Designing a minibinder against a Bacillaceae ABC transporter

This site posed a problem of mixed chemistry: aromatic side chains lay among many acidic ones, so a binder had to cover nonpolar surface while accommodating the charges beside it. The target came from a Bacillaceae ABC transporter and may be a single domain of it. The binder was a helical minibinder of 93 residues. All structures and changes in binding described here were computed, and none was checked by experiment.

Target sequence: MVEQKLLNIFENWEAELDQNEWYFRESFEELTEGLSAEEAFNAIPKICSVILKLNNSFLIGETIDFLHEIYNVADTTEIHSFLHEHLDEIQKHINQYSDDFGKNAFNGFKELIRLY

Starting binder: SISAEELREYILRFIRLAKRLILAYAAYLADEPSDPEEALDEALDFARGFGIDDEEFRELYRKAREVIRSREADYEAFRAFVRYVLEKMKELA

Folding the sequences together gives this model.
Amino acid sequence: MVEQKLLNIFENWEAELDQNEWYFRESFEELTEGLSAEEAFNAIPKICSVILKLNNSFLIGETIDFLHEIYNVADTTEIHSFLHEHLDEIQKHINQYSDDFGKNAFNGFKELIRLY
Amino acid sequence: SISAEELREYILRFIRLAKRLILAYAAYLADEPSDPEEALDEALDFARGFGIDDEEFRELYRKAREVIRSREADYEAFRAFVRYVLEKMKELA
């Protein structure tokens, strides 16, 4: 499951990143390699749920980048209904807990799929 | 003087820029919209703002820029640039 795999990636992330500056790039690449376009699109609600559980600005930014990668694998700009329905909640959470990198990443993501 | 916490914050921010550089270049090689030179220049500017601007740093930047302009399918120049910056951040702190 994508959600549990993300949480596993984040469990000991600081130690992993200290040993390998490419830890997130490699982990996300590995996670997306096995996904079909349909599986990637169907994972979007779970990725949004991970964002809402995170209070760490760095991890929120990484998860937003992952959401962008997932949409690339899904090969569509169709707005997932969960994302549309929960947009205000997700945006509020990002505004509260994310840094400028994460906020800019989310703005770029919204422009990519024309969310608004 | 910079605290251990401040150093960690700079390192994490640079790691984010490094990842985005690699992803931007991969997209560029796949003929997708991206700007890897902008991503490289953001990483350059961040490192210079930390105080890194010696001749080896500039040489590694130049090599990475030449990889982009020649569209070489080799990421070692980017990895060498990134590693050098991370090591210098730890030395200067």

In the starting model, the binder's first and fourth helices faced the target. Each trial mutated the best design so far, initially the starting binder, and was compared with it.

1. R8Y/R20H/I22L left computed binding about level and was not kept. In the first helix, Tyr8 replaced salt bridges to the target's Glu14 and Asp18 with a hydrogen bond to Glu14. His20 likewise hydrogen-bonded to target Asp65 in place of a salt bridge, and leaned on target Phe101. Leu22 preserved the packing against target Trp22 and Arg25. Neither arginine's charge seemed essential.

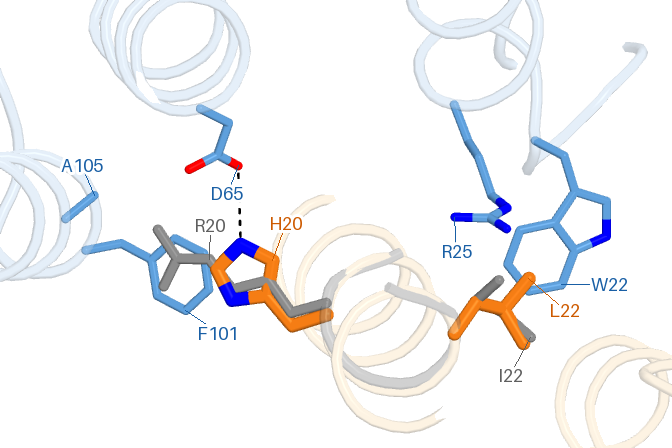
R20H and I22L near target Trp22, Arg25, Asp65 and Phe101, with old side chains gray, new ones orange and target residues blue. Each close-up shows one of several predicted models, with close polar atoms joined by dashes; the text counts only contacts that most of the models share.

2. With L17Q/I22F/L23V, predicted affinity fell. In the first helix, polar Gln17 gave up leucine's contact with target Phe101, Phe22 met target Trp22 but no longer Arg25, and Val23 lost a marginal contact with target Glu69. Binder Ile15, Lys19 and Arg20 also lost contacts, which may have outweighed a new salt bridge from binder Lys90 to target Asp18.

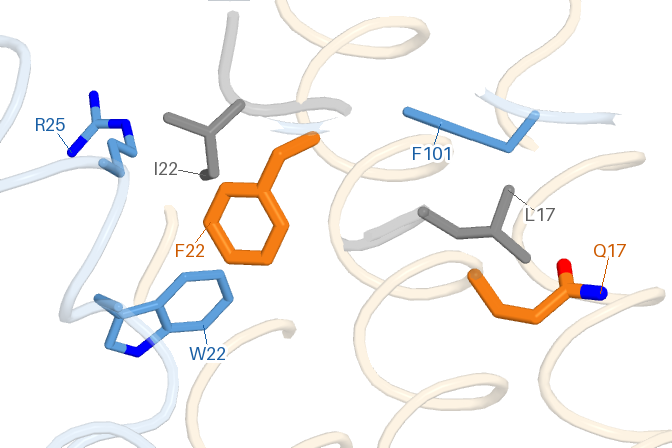
I22F and L17Q with target Trp22, Arg25 and Phe101.

3. R79I/V82N was predicted to destabilize the complex greatly. Both original residues, in the fourth helix, had rested against target Trp22. The variant could not be placed reliably, so its contacts were unknown, but a polar asparagine plausibly made a poor substitute for valine beside that ring.

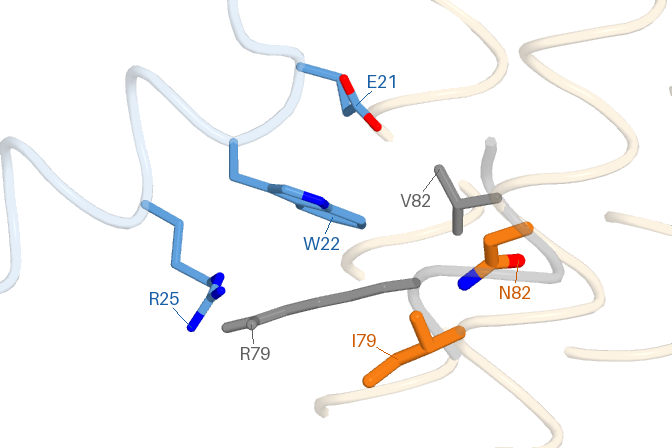
R79I and V82N with target Glu21, Trp22 and Arg25.

4. For R20W/V82H, computed binding went down sharply, and no dependable bound structure emerged. Tryptophan could not reproduce Arg20's salt bridge to target Asp65, while histidine put a larger, more polar group where Val82 had met target Trp22. Either could have been responsible.

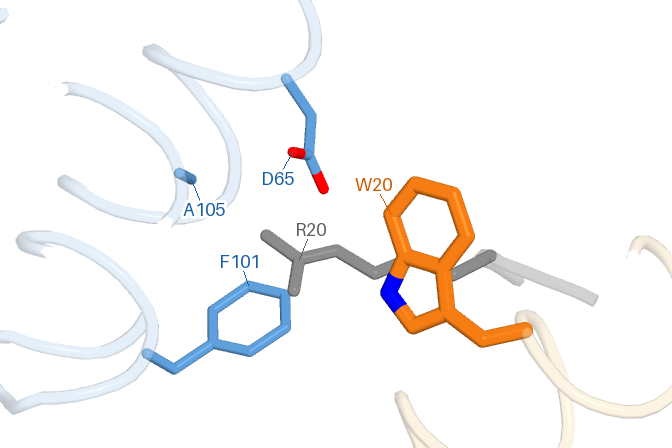
R20W with target Asp65, Phe101 and Ala105.

5. The predicted effect of R8H/R79D was negative. His8 only grazed target Glu14, without arginine's salt bridges. Asp79 hydrogen-bonded to target Trp22 but no longer packed against it. Repulsion was probably just relocated: Arg79 had been near the target's positive Arg25, and Asp79 lay near its negative Glu21.

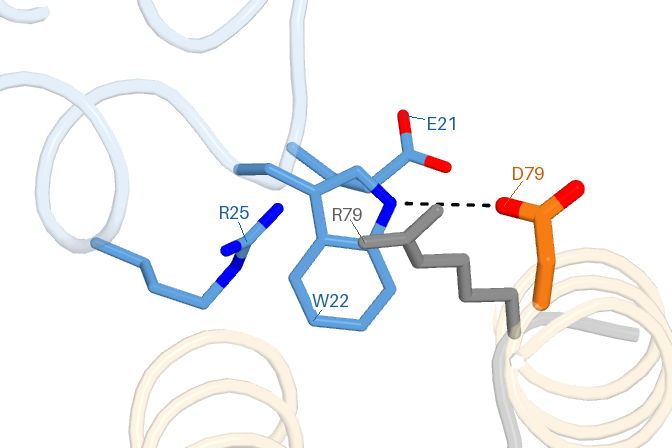
R79D with target Glu21, Trp22 and Arg25.

6. K19L/R20F/R79H made predicted affinity fall steeply and left the binding mode uncertain. Binder Lys19 had paired with target Glu62 and Asp65, Arg20 with Asp65, and Arg79 had lain against target Trp22. Putting hydrophobic residues opposite those acids likely left their charges poorly compensated, though no mutation was isolated.

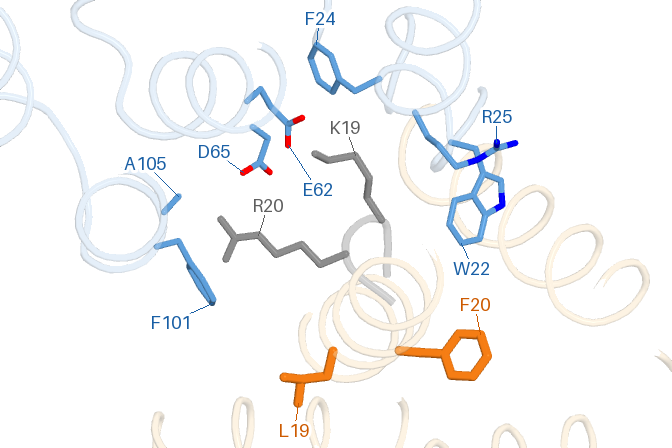
K19L and R20F, laid onto the earlier design's pose, with target Trp22, Arg25, Glu62, Asp65 and Phe101.

7. R13I/I15M/R16Y had a strongly negative predicted effect, with no trustworthy placement. In the first helix, Arg13 had made no lasting target contact, whereas Ile15 had nestled against target Leu17 and Glu21. Arg16 had hydrogen-bonded to the backbone of target Phe58, lain along Phe58, Gly61 and Phe101, and paired with Glu62. Tyrosine could hardly match that combination of reach and charge.

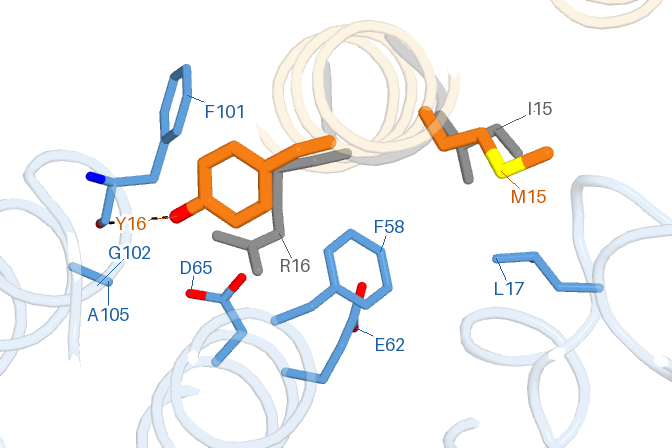
R16Y and I15M with target Leu17, Phe58, Glu62, Asp65 and Phe101.

8. Computed binding went down with R8P/R16F/A18M. Pro8 lost touch with the target, Phe16 retained only the contact with target Phe101, and Met18 merely brushed target Trp22, where alanine had fitted closely. The binder shifted, bringing its Leu7 against target Glu14 and Leu17 while its Ile15, Lys19 and Arg20 lost contacts. Proline's strain on the helix or methionine's bulk might have contributed.

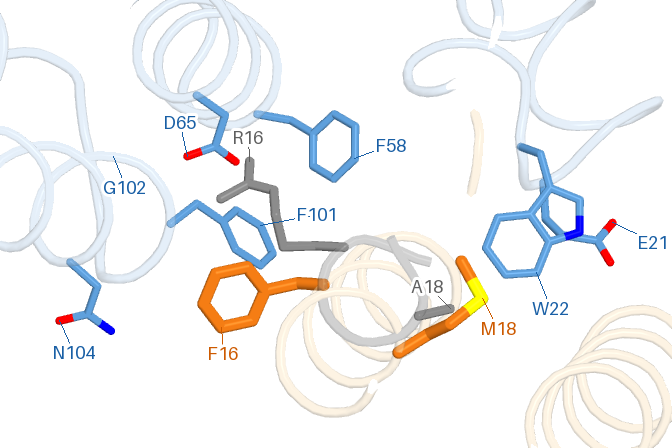
R16F and A18M with target Trp22, Phe58 and Phe101.

9. R16Y/L17A was predicted to destabilize the complex. Tyr16 lay against target Glu62, Asp65 and Phe101 and hydrogen-bonded to Asp65, but lacked arginine's salt bridge and its bond to the Phe58 backbone. Ala17 fell short of Phe101, and binder Glu9 came close to the similarly charged target Asp99. Tyrosine could thus be accommodated, though apparently as an incomplete replacement.

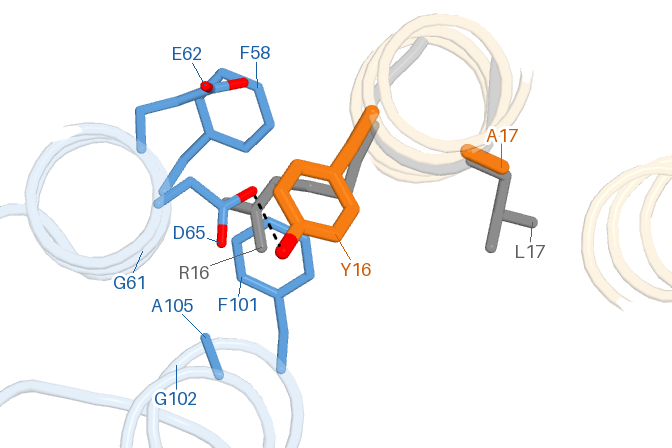
R16Y and L17A with target Phe58, Glu62, Asp65 and Phe101.

10. Predicted affinity fell heavily for L17R/R79F, whose position on the target was unresolved. Arginine put a charge where binder Leu17 had touched target Phe101, and phenylalanine put a rigid ring where flexible Arg79 had met target Trp22. Either might have fitted poorly.

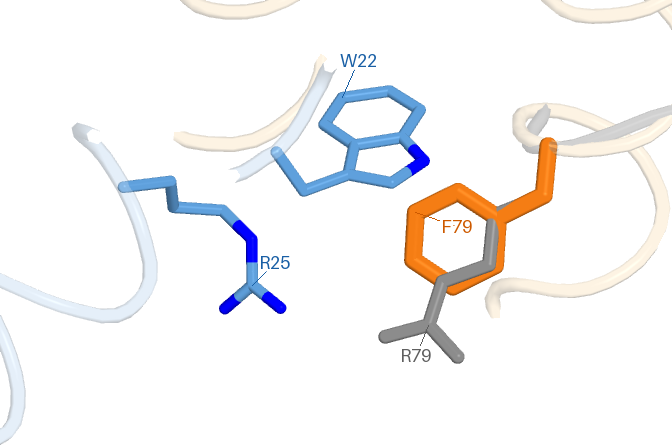
R79F, laid onto the earlier design's pose, with target Trp22 and Arg25.

11. L12V/R79D sent computed binding far down, without a reliable model of the complex. Leu12, in the first helix, had sat against target Trp13 and Phe58. Since R79D had still allowed a defined complex in trial 5, suspicion fell on valine, which is shorter and less suited to helices.

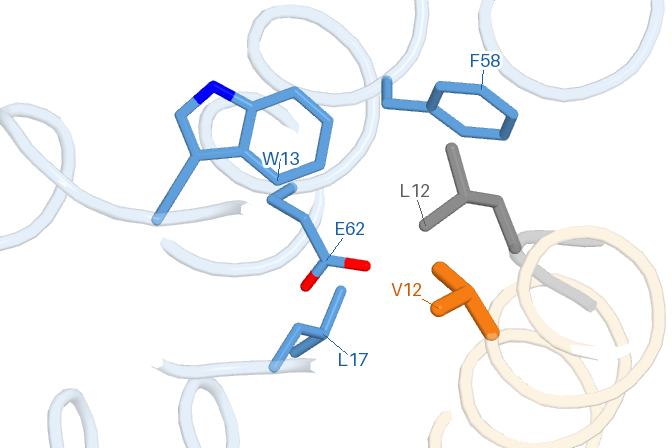
L12V with target Trp13, Leu17, Phe58 and Glu62.

12. The predicted effect of L12K/L17F/V82L was severely negative, and the bound arrangement was unclear. Lysine introduced charge at the position facing target Trp13 and Phe58, a likely cost. The other mutations enlarged the residues facing target Phe101 and Trp22, so crowding was also possible.

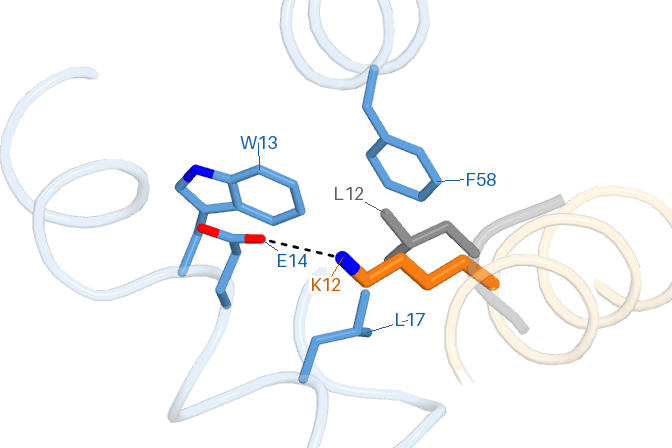
L12K with target Trp13, Glu14, Leu17 and Phe58.

13. With I22Q/R79I, predicted affinity fell. Gln22 stayed against target Trp22 and Arg25 and added a hydrogen bond to Arg25, while Ile79 still met Trp22 and removed a nearby positive charge. These contacts did not explain the loss. The complex was, however, well defined with Ile79, casting further suspicion on V82N in trial 3.

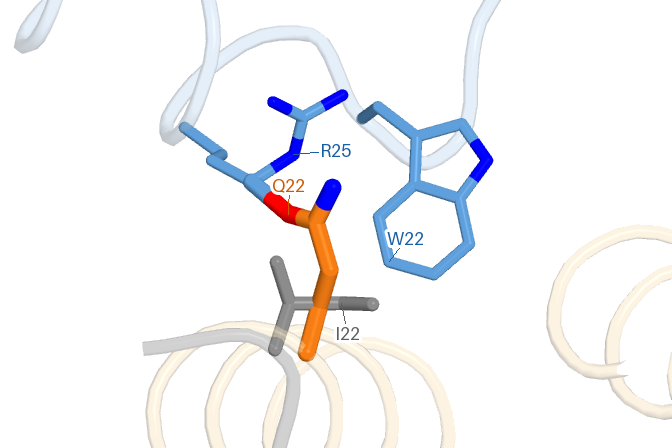
I22Q with target Trp22 and Arg25.

14. R8S/R20H/K63E left predicted affinity essentially unchanged and was set aside. Ser8 and His20 held no lasting target contacts, and position 63, in the third helix, had none before or after. Binder Lys90 gained a salt bridge to target Asp18, perhaps offsetting those lost. Again the arginines at positions 8 and 20 looked replaceable.

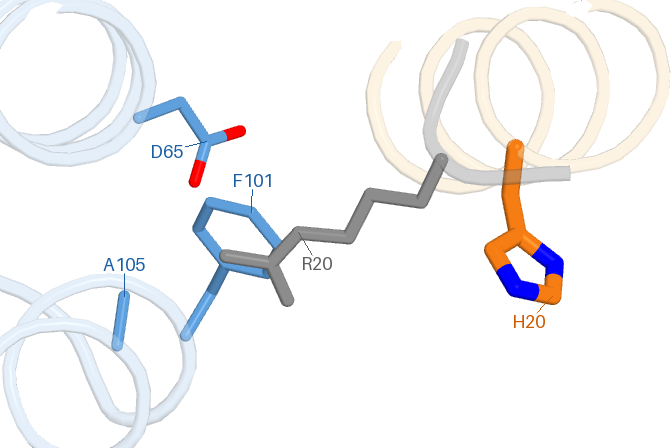
R20H with target Asp65, Phe101 and Ala105.

15. For R79K/E87D/K88R, computed binding went up, making this the best design so far. All these fourth-helix mutations conserved charge. Lys79, like arginine, rested on target Trp22 near Arg25, and positions 87 and 88 remained out of steady contact. Binder Arg16 even lost its salt bridge to target Glu62, so the contacts offered no explanation for the gain.

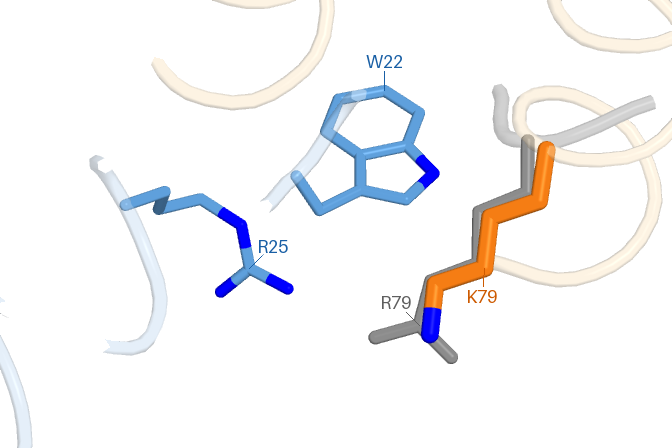
R79K with target Trp22 and Arg25.

16. I15F/K79P was predicted to destabilize the complex markedly. Phe15 still touched target Leu17 and Glu21, and Pro79 still touched target Trp22, so the contacts did not account for it. Proline may have strained the fourth helix, or the larger ring may have fitted less well than isoleucine.

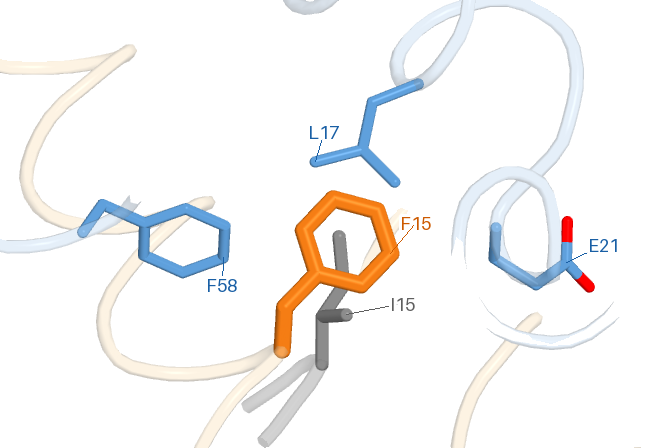
I15F with target Leu17, Glu21 and Phe58.

17. L23D/Y75E was predicted to stabilize the complex and became the best design so far, retaining the mutations from trial 15. Neither position had been in steady contact with the target. Now Glu75, in the fourth helix, formed a salt bridge with target Arg25, and Asp23 just reached the same residue. Negative charge probably suited this positive spot on an acidic surface, although the mutations were not tested separately.

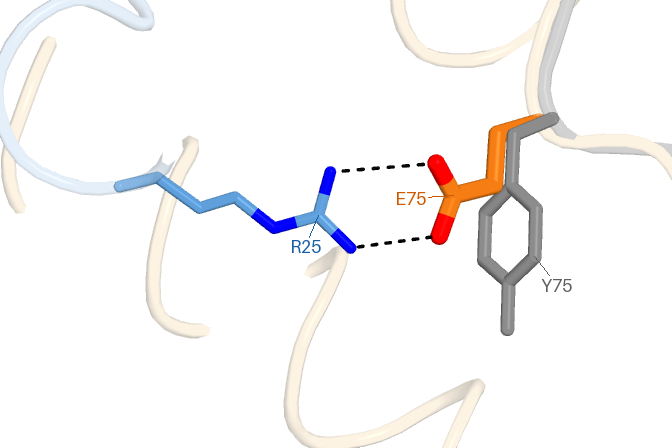
Y75E with target Arg25.

18. The predicted effect of R20H/D31G/E72P was negative. His20 lost the contact that Arg20 was by then making with target Phe101, and binder Lys19 lost its salt bridge to target Glu62. Positions 31 and 72 lay in loops, without target contacts either way. R20H had appeared in two neutral trials, so altered loop flexibility may have mattered, as may the changed background.

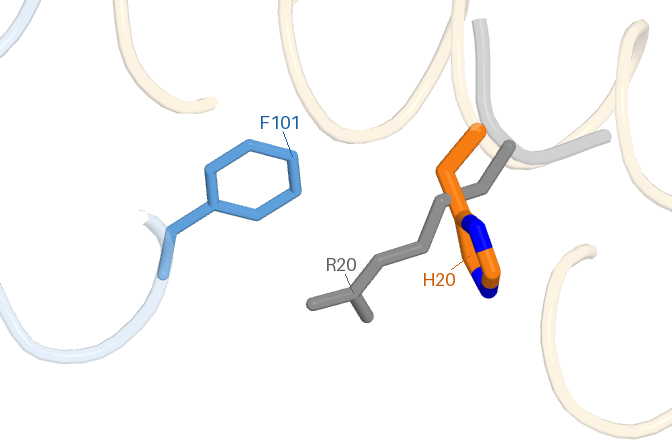
R20H with target Phe101.

The best design overall came from trial 17 and carried L23D/Y75E/R79K/E87D/K88R. Its predicted affinity was far above that of the start, and its interface was modelled with confidence.

Final binder: SISAEELREYILRFIRLAKRLIDAYAAYLADEPSDPEEALDEALDFARGFGIDDEEFRELYRKAREVIRSREADEEAFKAFVRYVLDRMKELA

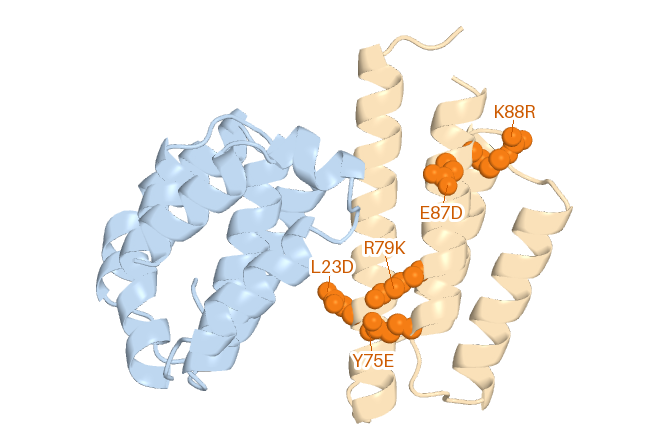
The whole final complex, with the target pale blue, the binder pale orange and side chains that differ from the start as orange spheres.

The predictions favored a snug nonpolar center bordered by complementary charges, though combined mutations left individual contributions uncertain. On the binder, that meant leucine at position 12 against target Trp13 and Phe58, and isoleucine at 15 against target Leu17 and Glu21. Around target Trp22, they favored alanine at 18, an aliphatic residue at 22, valine at 82 and lysine at 79, with binder Leu86 covering neighboring Glu21.

Among charged residues, the models favored binder Arg16, which finally bonded to the backbone of target Ser57 and Phe58, lay along Phe58 and Phe101, and paired with Asp99. Binder Lys19 paired with target Glu62 and Asp65, Arg83 with Glu21, and Lys90 with Asp18. Target Arg25 called for the opposite charge, supplied by binder Glu75 with Asp23 nearby. Positions 8 and 20 appeared more tolerant. The computed results argued against shortening or charging binder Leu12, putting aromatics at 16, losing the charge at 19, placing polar or larger groups at 82, and introducing proline into the binding helices.